# Interface edits in a minibinder against an AlpA family phage regulatory protein

The target was an AlpA family phage regulatory protein from Neisseriaceae.

Target sequence: MNQENLTAQEVADLLGIGRRTFLQNYATRPDFPDRIRISKKVQFWKSSEIAQWQDRHQEKRPKVEPV

Starting binder sequence: QQQQQQRRELLEEVWEAIRELAGVRDPEEFQRQYPEQWRQLQEILEEFRRNPGDDEELDILLEQFFRNIYNLIQQQRQQQQQ

In silico complex, binder last:
Amino acid sequence: MNQENLTAQEVADLLGIGRRTFLQNYATRPDFPDRIRISKKVQFWKSSEIAQWQDRHQEKRPKVEPV
Amino acid sequence: QQQQQQRRELLEEVWEAIRELAGVRDPEEFQRQYPEQWRQLQEILEEFRRNPGDDEELDILLEQFFRNIYNLIQQQRQQQQQ
């Protein structure tokens, strides 16, 4: 079974939020992965891009730099 | 009247998506080439007729349906590679 393409509900489940919250507050962000959009009501996201987005937002301990 | 317009708009959007995904010209061709997916679509639309106003559940079902068709077609293209 190929799970590479996620529906809005499935992405929301991965993020631990509601579907409407995901669509209104996360899918609209400029840094959020682009959706594959077939029509007004048909959209999905690549799971690998969601994972990469989650990695970018993982809090990492800051390092002190001499800059 | 409002329900009739909403249904008409829904059907137009559904068929736009099917044409884009499967490359078929009309519903009869889709039914012939994808009879299982045709049956699944009819079940979804029947549920909407029985429970109008549950638009979020309909969107979830349709998104899953279209995602599954997309995956099916991608699998078919890879099996036809030479």

All structures and binding outcomes described here were predicted, and none rests on an experimental measurement.

## D59->Q + E63->K + R67->Y + Y70->W

D59->Q + E63->K + R67->Y + Y70->W was notable for greatly impairing predicted binding. In binder helix 4, D59, E63 and R67 had formed salt bridges with target K41, R19 and E10, respectively, while Y70 lay against target N5 and F44. The variant could not be placed reliably on the target. Lost charge pairing was a plausible cause, though no edit was isolated. The starting sequence remained the working design.

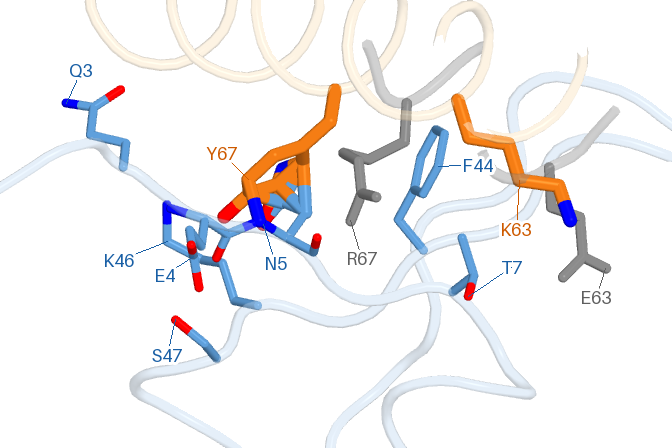
R67->Y and E63->K are shown near target N5, T7 and F44, with old side chains in gray, new ones in orange and target residues in blue. The close-ups each come from a single predicted structure, whose polar contacts are dashed; only those that persist from model to model count as bonds in the text.

## D59->Y

For D59->Y, the predicted binding outlook was negative. Tyrosine still touched target K41 but could not replace the aspartate's salt bridge, and binder L10 lost contact with the same lysine. This suggested that K41 was better served by an opposite charge than by an aromatic ring. The edit was dropped.

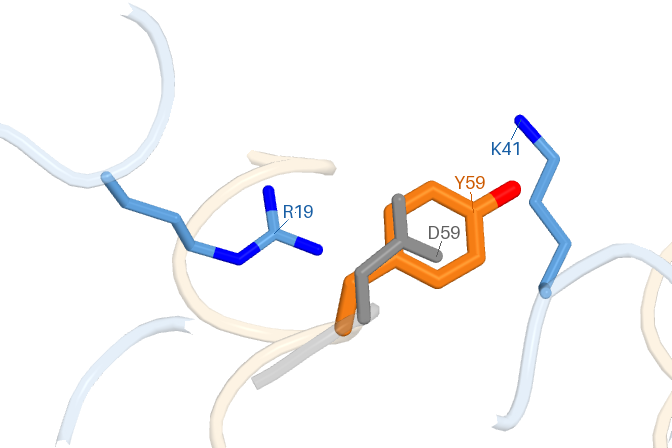
D59->Y is shown with target R19 and K41.

## F66->W + R67->N + N71->Q

F66->W + R67->N + N71->Q left the binder with far weaker predicted binding and was discarded. Binder F66 had rested on target V42, R67 had engaged target E10 and the N5 backbone, and N71 had hydrogen-bonded to target N5. No dependable complex emerged, so the added bulk at 66 could not be separated from the altered charge and reach at 67 and 71.

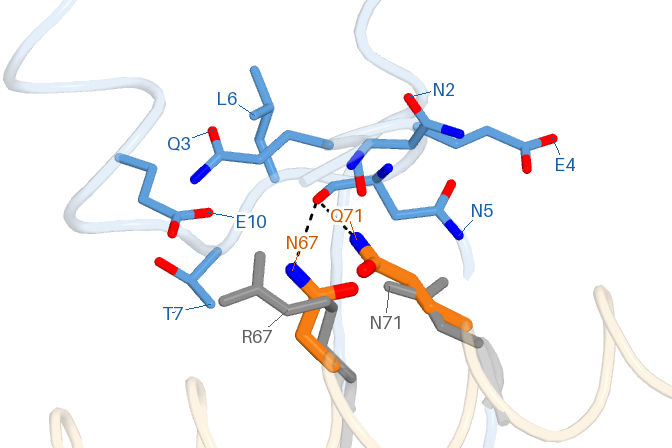
R67->N and N71->Q are shown with target N5, T7 and E10.

## L21->I + D59->L + Y70->Q

L21->I + D59->L + Y70->Q drew attention for a large loss in modelled binding. The edits reshaped the helix 1 side chain touching target I38, removed the acid paired with target K41, and took away the ring beside target F44. The new contacts were unresolved, and any of these changes could have contributed. None was kept.

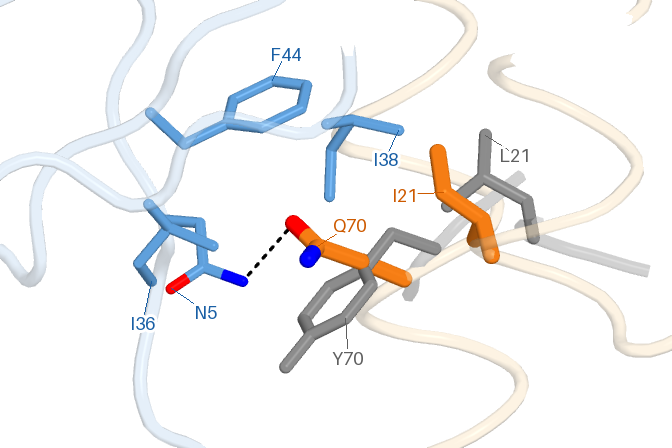
Y70->Q and L21->I are shown with target N5, I36, I38 and F44.

## E20->Y

The computed outlook for E20->Y was unfavorable. In helix 1, the glutamate had only grazed target I38, whereas tyrosine settled against it. Binder F66 and Y70 also gained contacts with target F44 and I36, respectively, while binder L10 left target K41. These changes, mostly gains, did not readily explain the decline. The working design stayed unchanged.

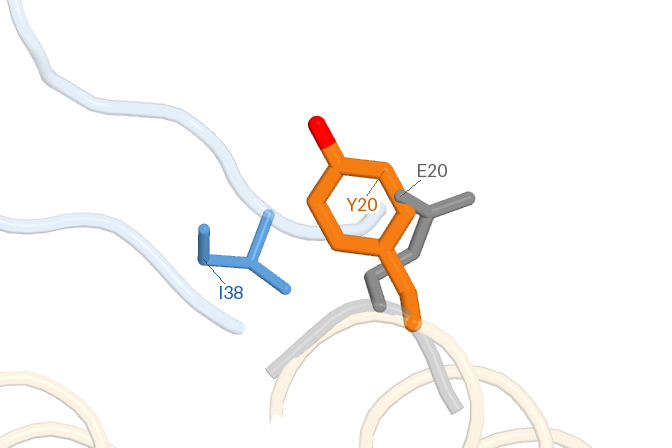
E20->Y is shown with target I38.

## A17->D + E20->R + F66->L + I73->V

A17->D + E20->R + F66->L + I73->V rendered the binder stickier in the prediction, and all four edits entered the working design. Binder A17 had merely skirted the target strands, but D17 hydrogen-bonded to target S39 and met V42. Binder L66 kept the phenylalanine's contact with target V42 and added K41, while binder L21 also reached V42. Binder R20 brushed target I38 and S39, and position 73 stayed off the interface.

Giving the serine hydroxyl a partner may have helped, although no edit could be credited alone. The gain came despite lost contacts of binder E56, E63 and Y70 with target R20, T7 and N5, respectively.

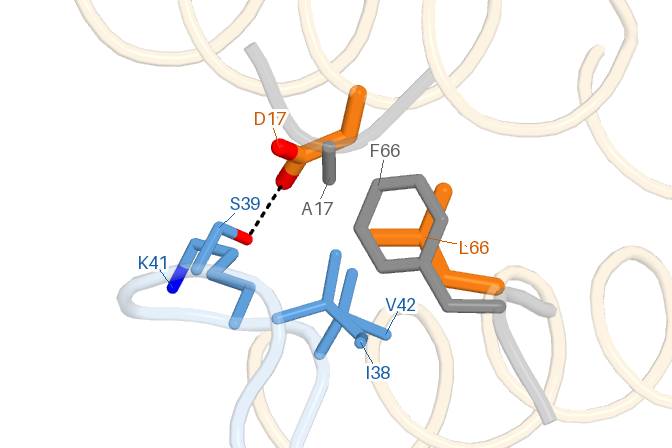
A17->D and F66->L are shown with target I38, S39, K41 and V42.

## N71->D

N71->D was of interest because it impaired predicted binding. The asparagine had hydrogen-bonded to target loop residue N5, whereas aspartate held no lasting contact. Binder R67 also loosened against N5, and helix 1 traded contacts with target V42 for polar ones with K40 and K41. A neutral amide, able to donate as well as accept hydrogen bonds, may have suited this loop better. N71 was retained.

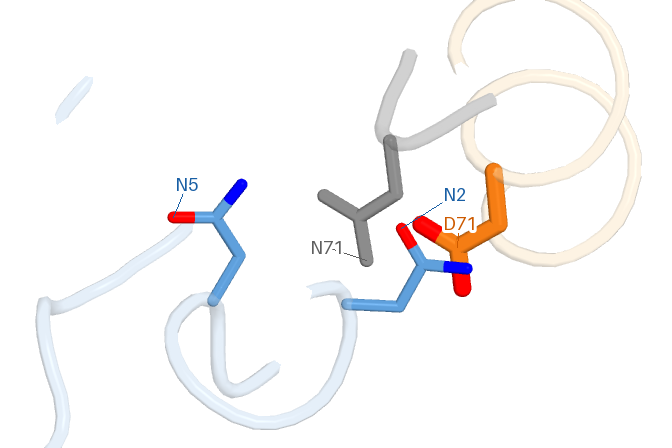
N71->D is shown with target N2 and N5.

## Q6->R + E16->R + Q64->P

For Q6->R + E16->R + Q64->P, the predicted binding outlook was positive, and the variant became the working design. Binder Q64 had only brushed target T7 and E10, while the compact proline ring sat against T7. Binder E56 regained its salt bridge with target R20 and lay along both R19 and R20, although binder I60 left target Q9. Binder positions 6 and 16 made no stable target contact before or after, but an indirect contribution could not be excluded.

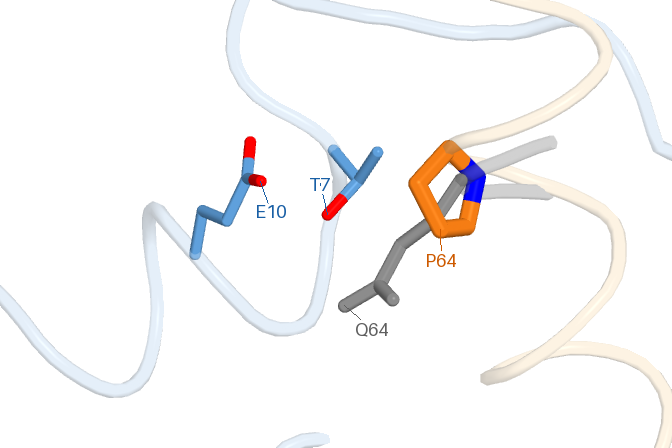
Q64->P is shown with target T7 and E10.

## L10->A + L21->F + L62->Y + R67->A

L10->A + L21->F + L62->Y + R67->A weakened the binder's predicted hold and was not adopted. Binder A67 still touched target F44 but lacked the arginine's salt bridge to E10, hydrogen bond to the N5 backbone and contact with T7. Binder F21 added target I38 to its V42 contact, Y62 stayed on target K41, and position 10 remained marginal. Losing the long, charged side chain may have outweighed new salt bridges from binder E13 to target K40 and K41, though that edit was not isolated.

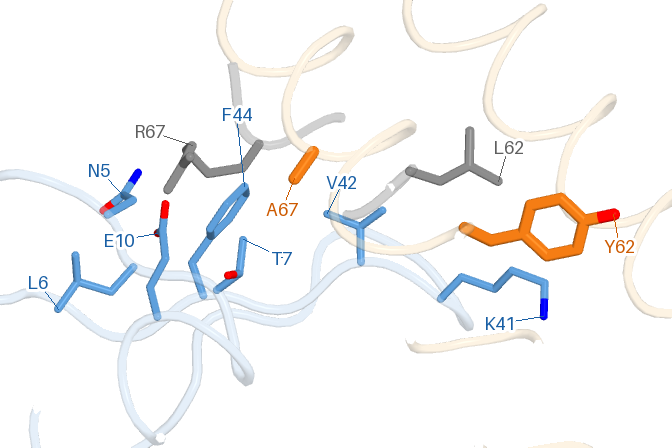
R67->A and L62->Y are shown with target N5, T7, E10, K41 and F44.

## D17->N + F48->A + N68->D + N71->D

D17->N + F48->A + N68->D + N71->D merited a look for lowering computed affinity. Binder N17 preserved the hydrogen bond to target S39, and this time D71 preserved the one to target N5. Binder D68 grazed target Q3, and position 48, in helix 3, remained out of contact. Elsewhere, binder E13 and L62 lost target K41 and L21 lost target V42, while Y70 gained target N5 and I36. The edited residues' own contacts did not explain the result, and the variant was set aside.

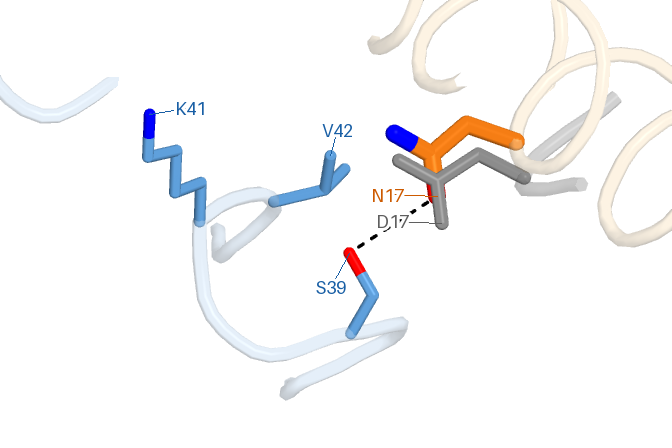
D17->N is shown with target S39, K41 and V42.

## E56->W

The modelled outlook for E56->W was strongly negative, so E56 was kept. This helix 4 glutamate had formed salt bridges with R19 and R20, neighbors on a target helix. With tryptophan, the binder found no well-defined position. A bulky, neutral ring was probably a poor substitute for a carboxylate at this positively charged patch.

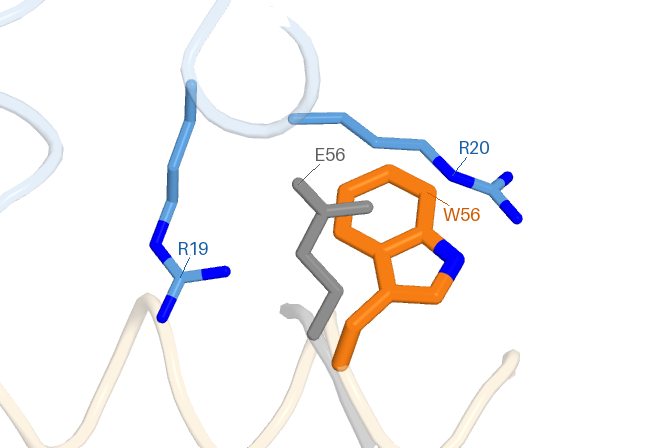
E56->W is shown with target R19 and R20.

## R20->P

R20->P made the binder less sticky in the prediction and was rejected. Binder R20 had by then come to lie against target I38 and hydrogen-bond to its backbone, whereas proline made no persistent contact. Proline lacks both the reach and the donor groups of arginine, and it may also have strained helix 1.

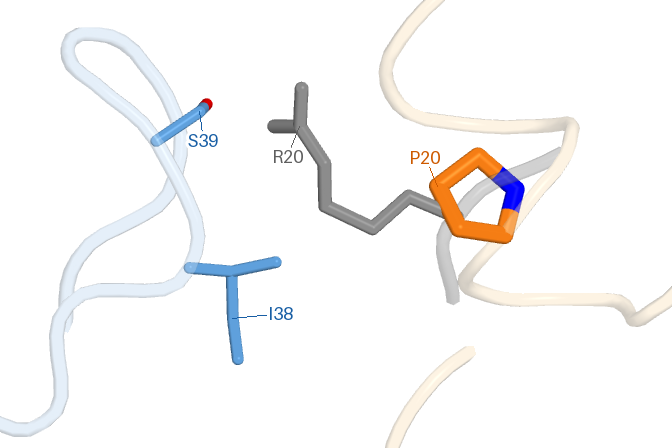
R20->P is shown with target I38 and S39.

## E13->R + E56->Q + L66->A + N71->Y

E13->R + E56->Q + L66->A + N71->Y was notable for a steep fall in predicted binding. The edits put a positive charge beside target K41, neutralized the partner of target R19 and R20, shortened the side chain covering target K41 and V42, and replaced the amide bonded to target N5. Each was a plausible liability, but the complex was too uncertain to distinguish among them. The working design was unchanged.

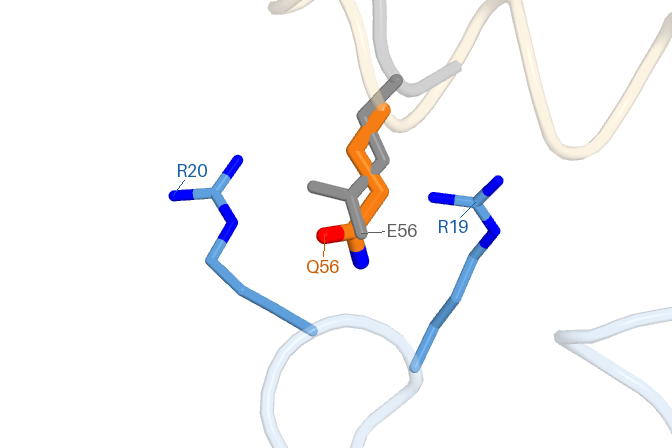
E56->Q is shown with target R19 and R20.

## D17->V + L21->K + E63->L + Y70->F

For D17->V + L21->K + E63->L + Y70->F, the expected binding outlook was far poorer. Valine and leucine could not reproduce the hydrogen bond to target S39 and the salt bridge to target R19. Lysine introduced charge where binder L21 had met nonpolar target V42, and the ring that had touched target I38 and F44 lost its hydroxyl. No trustworthy arrangement showed which change mattered most, and all were dropped.

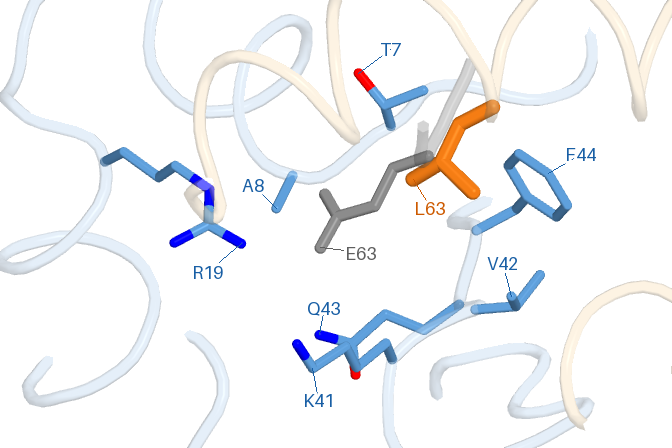
E63->L is shown with target T7, R19 and K41.

## D17->I + R20->P + L21->I + P64->N

D17->I + R20->P + L21->I + P64->N left the binder much less adhesive in the prediction and was not carried forward. It removed the helix 1 groups that had hydrogen-bonded to target S39 and the I38 backbone, and altered the side chains resting on target V42 and T7. The binder's placement was unresolved. R20->P alone had cost less, suggesting that the other edits added to the loss.

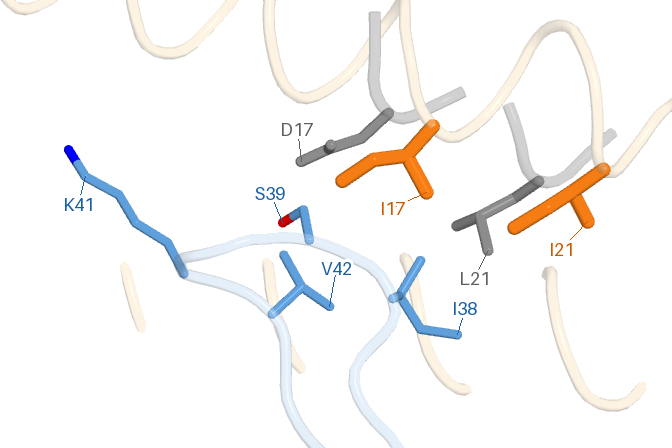
D17->I and L21->I are shown with target I38, S39, K41 and V42.

## D59->G

D59->G was of interest because it sharply reduced computed binding. In the working design, D59 bridged target R19 and K41, whereas glycine held neither. Binder E56 also lost target R19 and binder L21 lost target V42, although Y70 gained target N5 and I36. The aspartate appeared to support a wider charged network, and glycine may also have loosened helix 4. D59 was retained.

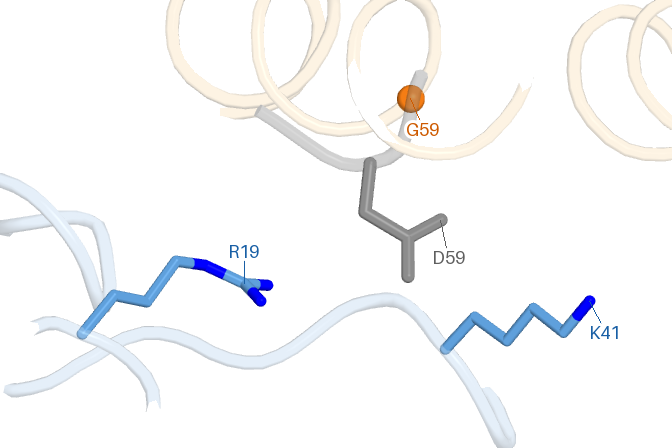
D59->G is shown with target R19 and K41.

## L58->I

The predicted binding outlook for L58->I was favorable, and the edit joined the working design. The helix 4 leucine had made no consistent target contact, and isoleucine only skimmed target K41. So small a contact did not explain the gain. The branched side chain might have subtly adjusted the helix next to binder D59.

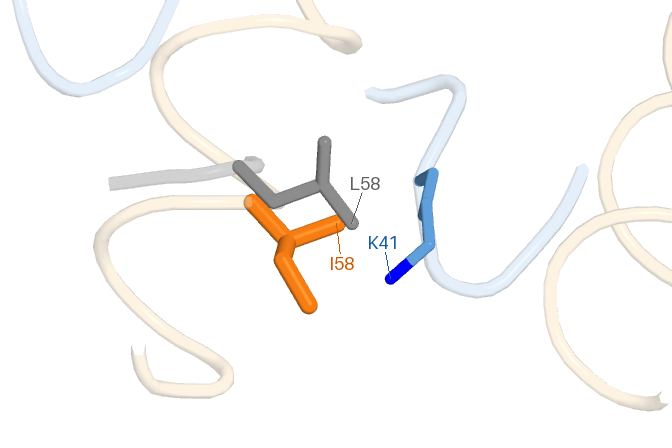
L58->I is shown with target K41.

## D17->V + I60->M + E63->W

D17->V + I60->M + E63->W greatly weakened the binder's predicted hold and was discarded. Binder D17 had hydrogen-bonded to target S39, I60 had leaned on target R19, and E63 had paired with R19 while touching target T7 and K41. The variant yielded no reliable binding geometry. Replacing acids with nonpolar side chains may have left their partners unsatisfied, but the individual effects were unknown.

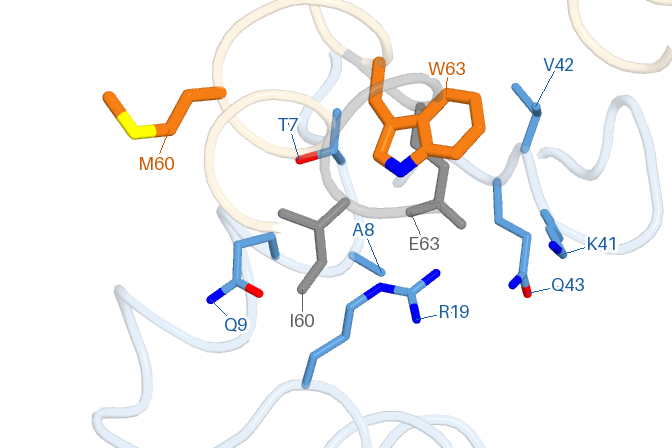
E63->W and I60->M are shown with target T7, Q9, R19 and K41.

## The final design and what the predictions favored

The best design carried Q6->R + E16->R + A17->D + E20->R + L58->I + Q64->P + F66->L + I73->V. Its predicted binding was far better than that of the starting design, and its interface was modelled with confidence.

Final binder sequence: QQQQQRRRELLEEVWRDIRRLAGVRDPEEFQRQYPEQWRQLQEILEEFRRNPGDDEEIDILLEPFLRNIYNLVQQQRQQQQQ

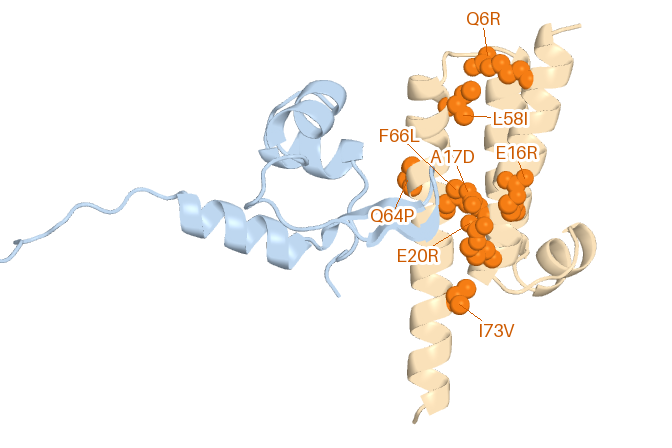
The final complex is shown with the target in pale blue, the binder in pale orange and the side chains that differ from the start as orange spheres.

The predictions favored acids on binder helix 4 facing the target's basic residues: E56 against R19 and R20, D59 against R19 and K41, and E63 against R19. Single edits supported this at 56 and 59, whereas 63 was changed only in combination. Further along the helix, they favored arginine at 67, reaching target E10 and the N5 backbone, and neutral asparagine at 71 for target N5. On helix 1, the best design paired E13 with target K41, offered target S39 a hydrogen-bond partner at 17, and laid R20 against target I38.

Around these polar contacts, the favored design used mostly nonpolar side chains of moderate size. Binder L21 and L66 covered target V42, L62 and L66 flanked target K41, I60 met target R19, and P64 met target T7, while the ring of Y70 rested on target I38 and F44. Evidence for these choices, as for 13, 17 and 67, came from combined edits and modelled contacts.

The predictions disfavored removing the acids at 56 and 59, adding one at 71, and placing tyrosine or proline at binder position 20. Every variant that introduced a new aromatic side chain at the interface also fared worse, suggesting that matched charges and hydrogen bonds mattered more to this target than added bulk.